Designing a minibinder for a Tox-PL-2 domain

Y82 is an aromatic residue on a strand, in a site made mostly of loops, on the Tox-PL-2 domain-containing protein of Neolewinella lacunae. This protein is the target of an 84-residue minibinder. All structures and outcomes here come from a prediction model rather than from measurement, so real binding may differ.

Target sequence: MQEWHNFLVGGLGVVVHNNYGVLQNIIDGISDATKQYHKKYMCKEYGTALREYLIQNGEANPKAVIFRLFDMNGNRAQMRIYHNGEEIATNGLHVGTPINGKMFDNMNPNGMDVDEWLSKFEYPPHLKLKPDVIDASQVINSFY

Starting binder: MKVIVRLFPETKSAEKVKEKLFRLAVEVAGDINAKKAYRLFKKELPDLGVKIKKVEKGEVNGVTYLFIDLKFKGKRYFAFAAFS

Predicted structure:
Amino acid sequence: MQEWHNFLVGGLGVVVHNNYGVLQNIIDGISDATKQYHKKYMCKEYGTALREYLIQNGEANPKAVIFRLFDMNGNRAQMRIYHNGEEIATNGLHVGTPINGKMFDNMNPNGMDVDEWLSKFEYPPHLKLKPDVIDASQVINSFY
Amino acid sequence: MKVIVRLFPETKSAEKVKEKLFRLAVEVAGDINAKKAYRLFKKELPDLGVKIKKVEKGEVNGVTYLFIDLKFKGKRYFAFAAFS
């Protein structure tokens, strides 16, 4: 936890900045709009369904955050990632959608406070988990 | 060789399990083998109430890992042992 925050200090503020001002009635519909993707290993599918739902409800350009593991030499580490006690990735990649200060993903379809959500990542401490804020439309093309 | 062990979830009650996993990981560091590690862990950990479910070996970017699935006090835990 503490070491993870140290590796992400420069990127943490960027993660909490995106997709603000979404009306509560739109947020209340997220779980139903994404219901078939509330399963392990479906973060891309969840993110895609959520993007489409947000666009349908007036959000012109939703942002997503891809989290990628790297080694100390800057190479991608295709490593298992655990989050909140569950294995959520086998290849060192995960994606979530921050909305109004909460992170939404397949494992937290009703959102978790972004700081709390970030604190729950579990991976070897000599690796670095780096956030990459992108247009949600580009997640599929950037998921490497 | 440096050995790092992490056990998840991090609970106070499992600290002795993590400490013993570290010592056992050090024992296998000279010849890292998932089958031998499984047998050693399964032999040495039950006195702490641990049931070893699986041990796998992997290599990621030149670093060797053991991935350990276990139960302790009825709860699932997982661990990494990294050998660099």

Each candidate mutates the running best, initially the starting binder, and is compared with it.

1. Problem: What does N61S do in a binder loop? Solution: Predicted affinity falls, and the mutation is dropped. Asparagine hydrogen-bonds to target D71 and the backbone of target R76, whereas the serine candidate cannot be placed reliably. Serine may be too short to bridge both partners.

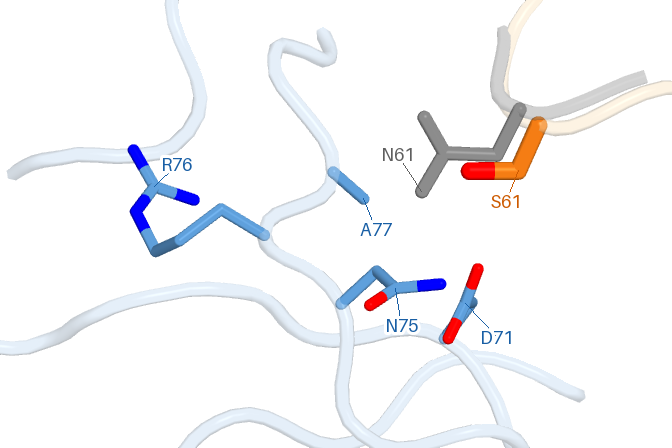
N61S laid onto the earlier pose, with the old side chain gray, the new one orange, and target D71, N75, R76 and A77 blue. Here and below, any dashes link polar atoms that lie close in one sampled model; a bond that most other predictions lack is treated as absent in the text.

2. Problem: How does V60I, on the binder's second strand, fare? Solution: It is a poorer predicted binder, so valine stays. Valine rests against target A77 and M79, but with isoleucine the model finds no dependable arrangement. Space for an extra carbon may be limited.

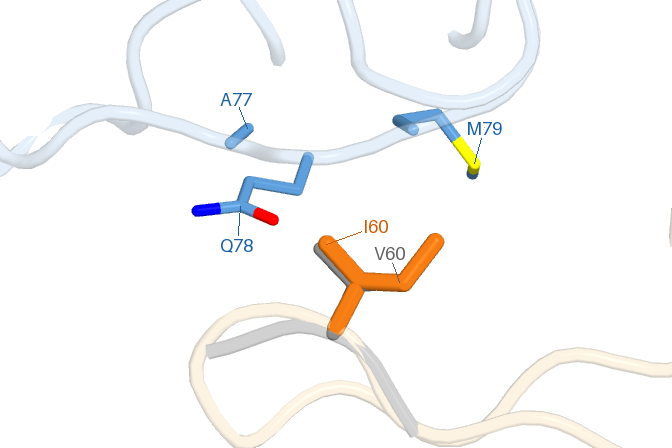
V60I laid onto the earlier pose, beside target A77, Q78 and M79.

3. Problem: What follows from F8R/F78I, in a loop and the fourth strand? Solution: The pair is expected to enhance affinity and becomes the running best. Arginine lies against target E122 as phenylalanine did, and may suit that acidic neighbor better. Isoleucine keeps target Y82 but loses G85, while binder Y65 shifts its hydrogen bond from target H126 to the P125 backbone. Neither mutation can be credited alone.

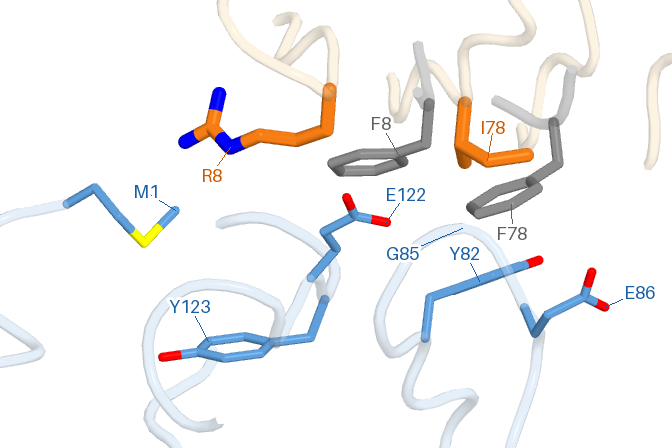
F8R/F78I with target Y82, G85, E86, E122 and Y123.

4. Problem: What is the effect of Y77R on the fourth strand? Solution: It is computed to be unfavorable and is set aside. Neither side chain touches the target consistently. Binder I78 gains target E122 and binder Y65 stops packing against target P125, but these shifts offer no clear explanation.

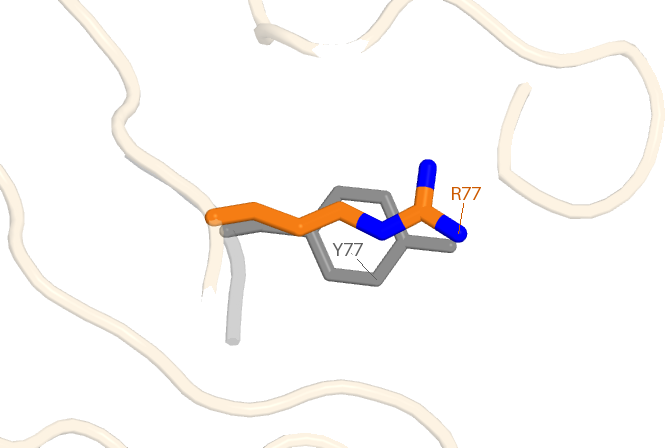
Y77R, with no target residue near enough to draw.

5. Problem: What happens with I4S/V60W, on the first and second strands? Solution: This candidate is less likely to bind, by the model, and is discarded. Serine only grazes target P125 and H126, where isoleucine sat snugly. Tryptophan adds target Q78 to A77 and M79. Either the lost packing or the added bulk could be responsible.

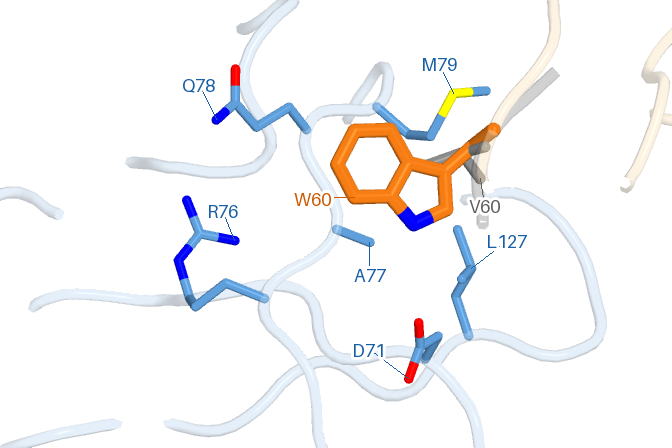
V60W with target D71, R76, A77, Q78, M79 and L127.

6. Problem: How does F67M/Y77R, on the third and fourth strands, compare? Solution: Predicted affinity rises sharply, making this the running best. F67 lay against target M79, R80 and P124, while methionine just brushes Y82. Binder R77 skims target E122, and binder R6, N61 and V63 gain target Y123, A77 and H126, respectively, though some other contacts go. Since Y77R alone was unfavorable, flexible methionine may let the sheet settle differently, by itself or together with the arginine.

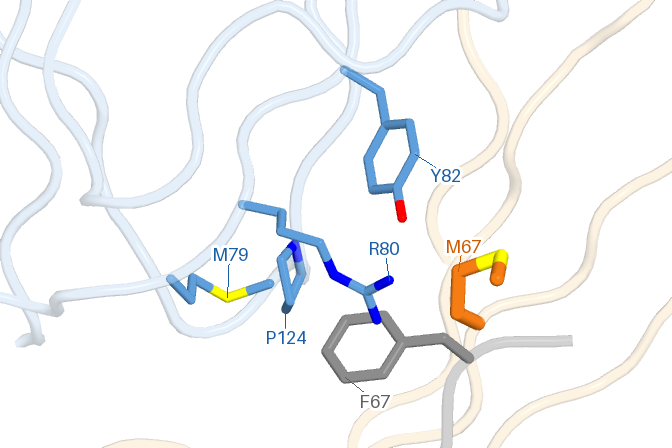
F67M with target M79, R80, Y82 and P124.

7. Problem: What comes of R8H/F80L, in a loop and the fourth strand? Solution: It is a much poorer predicted binder and is not kept. In the running best, R8 touches target W4, and binder F80 nestles among target Y82, E122, Y123 and P124. With both shortened, the binder's placement becomes uncertain, and the blame cannot be divided.

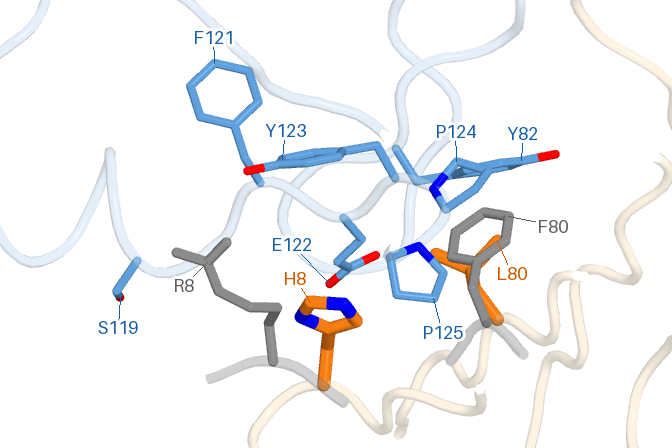
R8H/F80L with target Y82, S119 and F121 through P125.

8. Problem: And I4K/F80L, on the first and fourth strands? Solution: The pair is expected to reduce affinity, so the running best stands. Lysine preserves the contact with target P125. Leucine holds target E122, Y123 and P124 but loses Y82, and binder N61 leaves target A77. A ring may span this patch better, although lysine could also contribute.

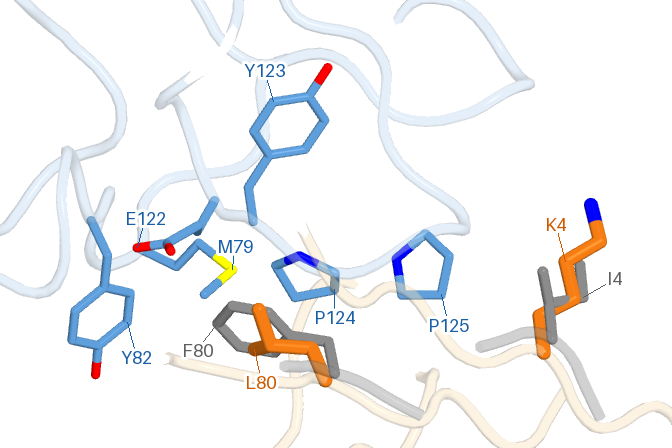
I4K/F80L with target M79, Y82 and E122 through P125.

9. Problem: What does V63A/A82R do on the third and fourth strands? Solution: Predicted affinity drops steeply, and both mutations are rejected. Binder V63 meets target H126, and binder A82 fits against target P125 and H126. The candidate has no trustworthy pose, perhaps because alanine removes packing or arginine crowds a tight spot.

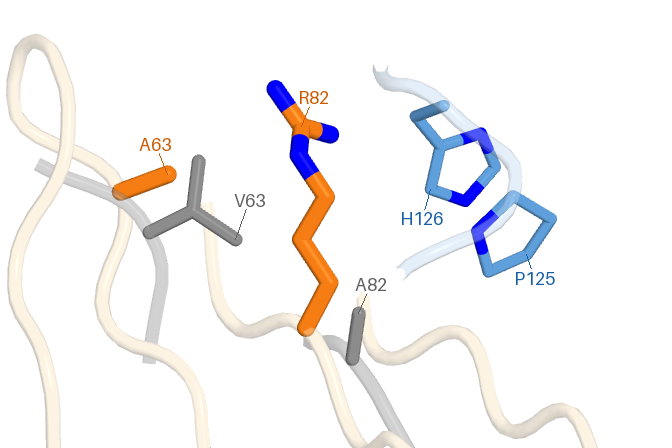
V63A/A82R with target P125 and H126.

10. Problem: How does M67Y, on the third strand, turn out? Solution: The model makes it less likely to bind, so methionine remains. Tyrosine presses more fully against target Y82, but the salt bridge from binder E56 to target R80 disappears. So do binder N61's contact with target A77 and binder I78's backbone hydrogen bond to target E122. A rigid ring here may displace its neighbors.

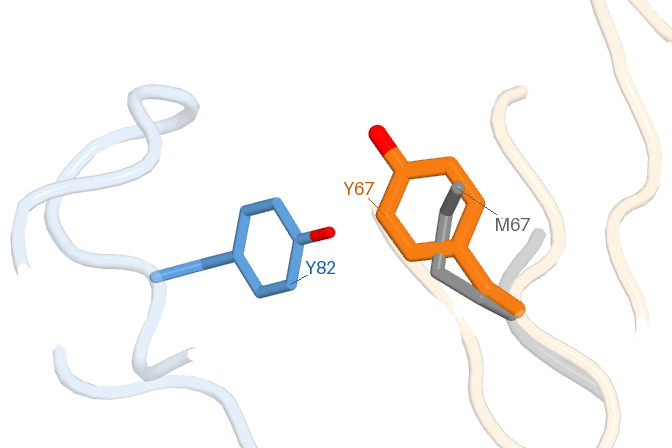
M67Y with target Y82.

11. Problem: What results from R6K/F80L, on the first and fourth strands? Solution: It is computed to be strongly unfavorable and goes no further. Binder R6 hydrogen-bonds to the target Y123 backbone and lies along Y123 and P125, near the patch binder F80 covers. The candidate cannot be docked with confidence. Lysine keeps the charge but lacks arginine's flat, branching tip, which may matter, though F80L clouds the comparison.

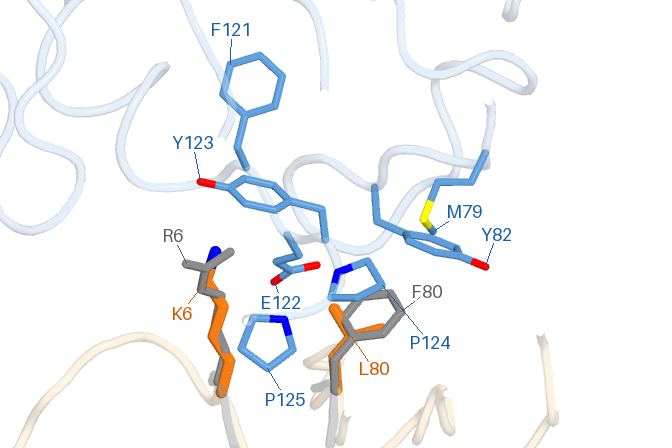
R6K/F80L with target M79, Y82 and F121 through P125.

12. Problem: What about I78G, on the fourth strand? Solution: It is expected to reduce affinity greatly, and isoleucine is retained. The backbone hydrogen bond to target E122 survives, but packing against target Y82, G85 and E122 vanishes. Binder N61 also loses both hydrogen bonds, and binder K54 nears the like-charged target R80. Glycine probably leaves a gap and loosens the strand.

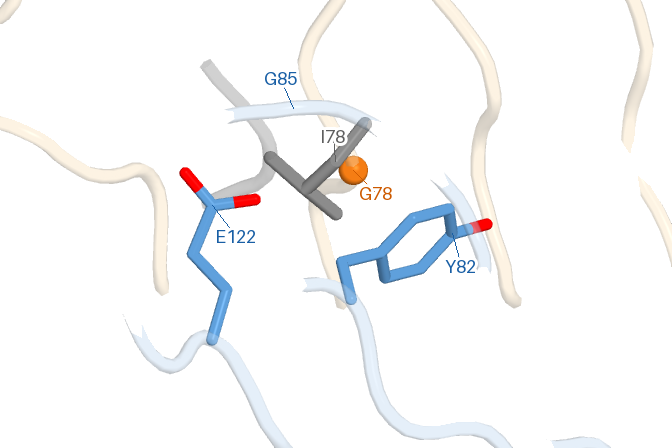
I78G with target Y82, G85 and E122.

13. Problem: How does I4E fare on the first strand? Solution: It is a better predicted binder and takes over as the running best. Glutamate rests on target P125 just as isoleucine did, while binder N61 loses target A77. The contacts do not account for the gain.

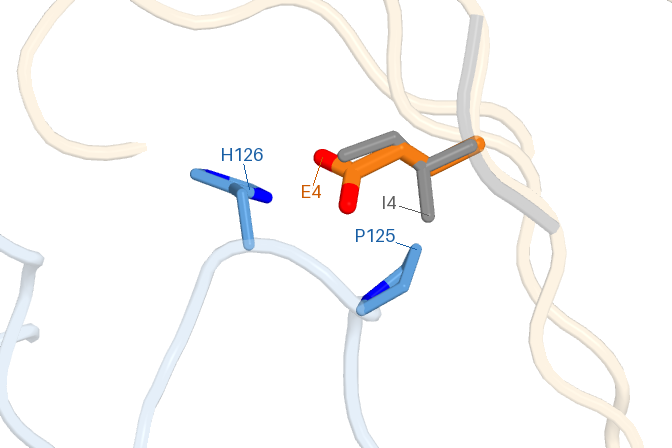
I4E with target P125 and H126.

14. Problem: What follows from E4L/R8Y, in the first strand and nearby loop? Solution: The candidate is far less likely to bind, by the model, and is abandoned. Leucine adds target H126 to P125. Tyrosine trades arginine's contacts with target L12 and the F121 backbone for E122 and the Y123 backbone. Binder R6 loses its hydrogen bond to target P124, and binder I78 its bond to target E122, suggesting that the pair disturbs this backbone network.

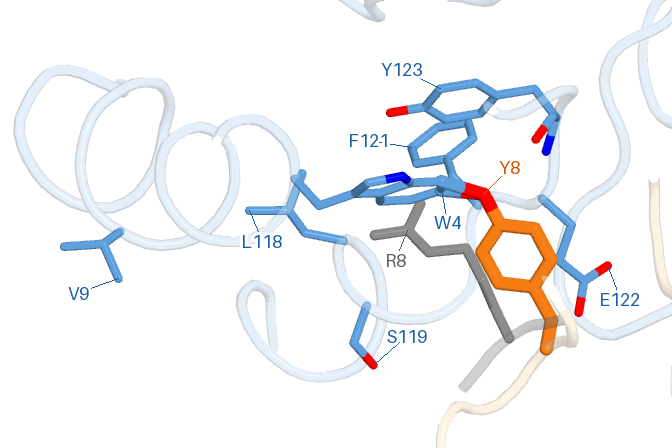
R8Y with target W4, V9, L118, S119 and F121 through Y123.

15. Problem: What happens with M67V/I78W, on the third and fourth strands? Solution: Predicted affinity falls a long way, leaving the running best unchanged. The binder adopts a different pose. Position 67 moves from target Y82 to P124 and H126, while tryptophan meets target R80, Y82, Y123 and P124 without the backbone bond to E122. Its bulk may force the shift, but valine's part is unresolved.

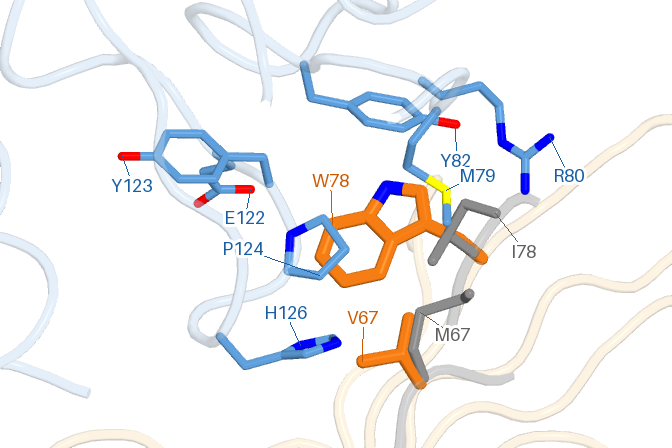
M67V/I78W, with the old binder laid onto the new pose, beside target M79, R80, Y82, E122, Y123, P124 and H126.

16. Problem: What is the effect of E4Y/P9H, in the first strand and nearby loop? Solution: The pair is computed to be unfavorable and is not adopted. Tyrosine still touches target P125, but histidine gives up proline's faint contact with target S119 and K120. Binder R8 swaps its hydrogen bond from the target F121 backbone to N84 and approaches the positive target K120. Removing proline may loosen the loop, though neither mutation is tested alone.

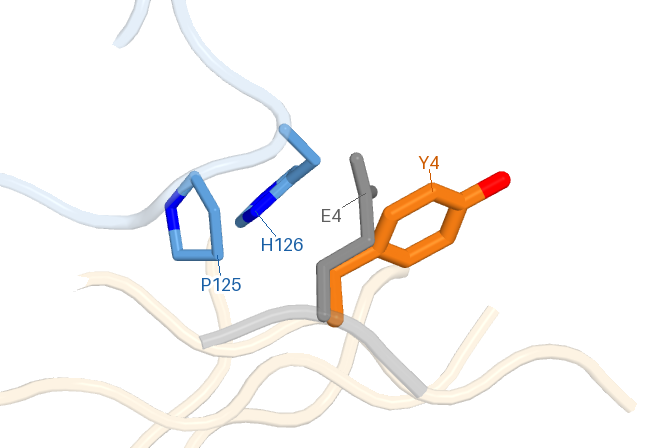
E4Y with target P125 and H126.

The overall best is candidate 13, carrying I4E/F8R/F67M/Y77R/F78I. It is a far better predicted binder than the start, with a confidently modelled interface.

Final binder: MKVEVRLRPETKSAEKVKEKLFRLAVEVAGDINAKKAYRLFKKELPDLGVKIKKVEKGEVNGVTYLMIDLKFKGKRRIAFAAFS

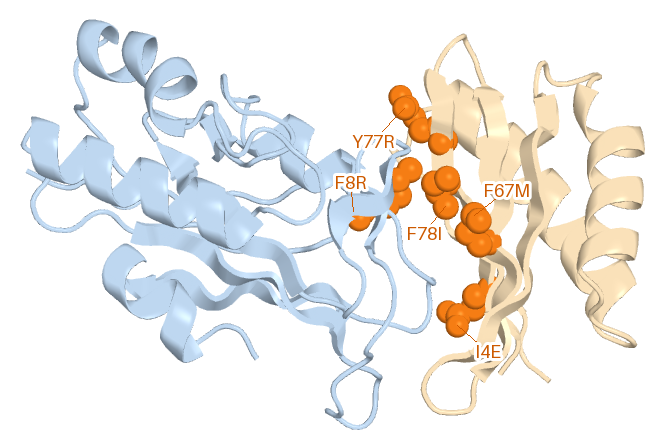
The whole final complex, with the target pale blue, the binder pale orange, and side chains that differ from the start as orange spheres.

What does this target want? The predictions favor covering target Y82 and the F121 to H126 loop with a medium-sized hydrophobic residue at binder position 78, flexible methionine at 67 and an aromatic ring at 80. Compact binder V63 and A82 meet target H126, and glutamate is the preferred choice at 4, beside target P125. Arginines at binder 6 and 8 hydrogen-bond to the loop's backbone. On the other flank, binder V60 and Y65 cover target M79, binder N61 bridges target D71 and R76, and binder E56 pairs with target R80.

The predictions disfavor serine at 61, isoleucine at 60, tyrosine at 67 and glycine at 78. Leucine at 80, tryptophan at 78, arginine at 82 and replacing either loop-binding arginine also look risky, though these appear only in pairs. Added contact is not enough when it costs hydrogen bonds or a salt bridge elsewhere.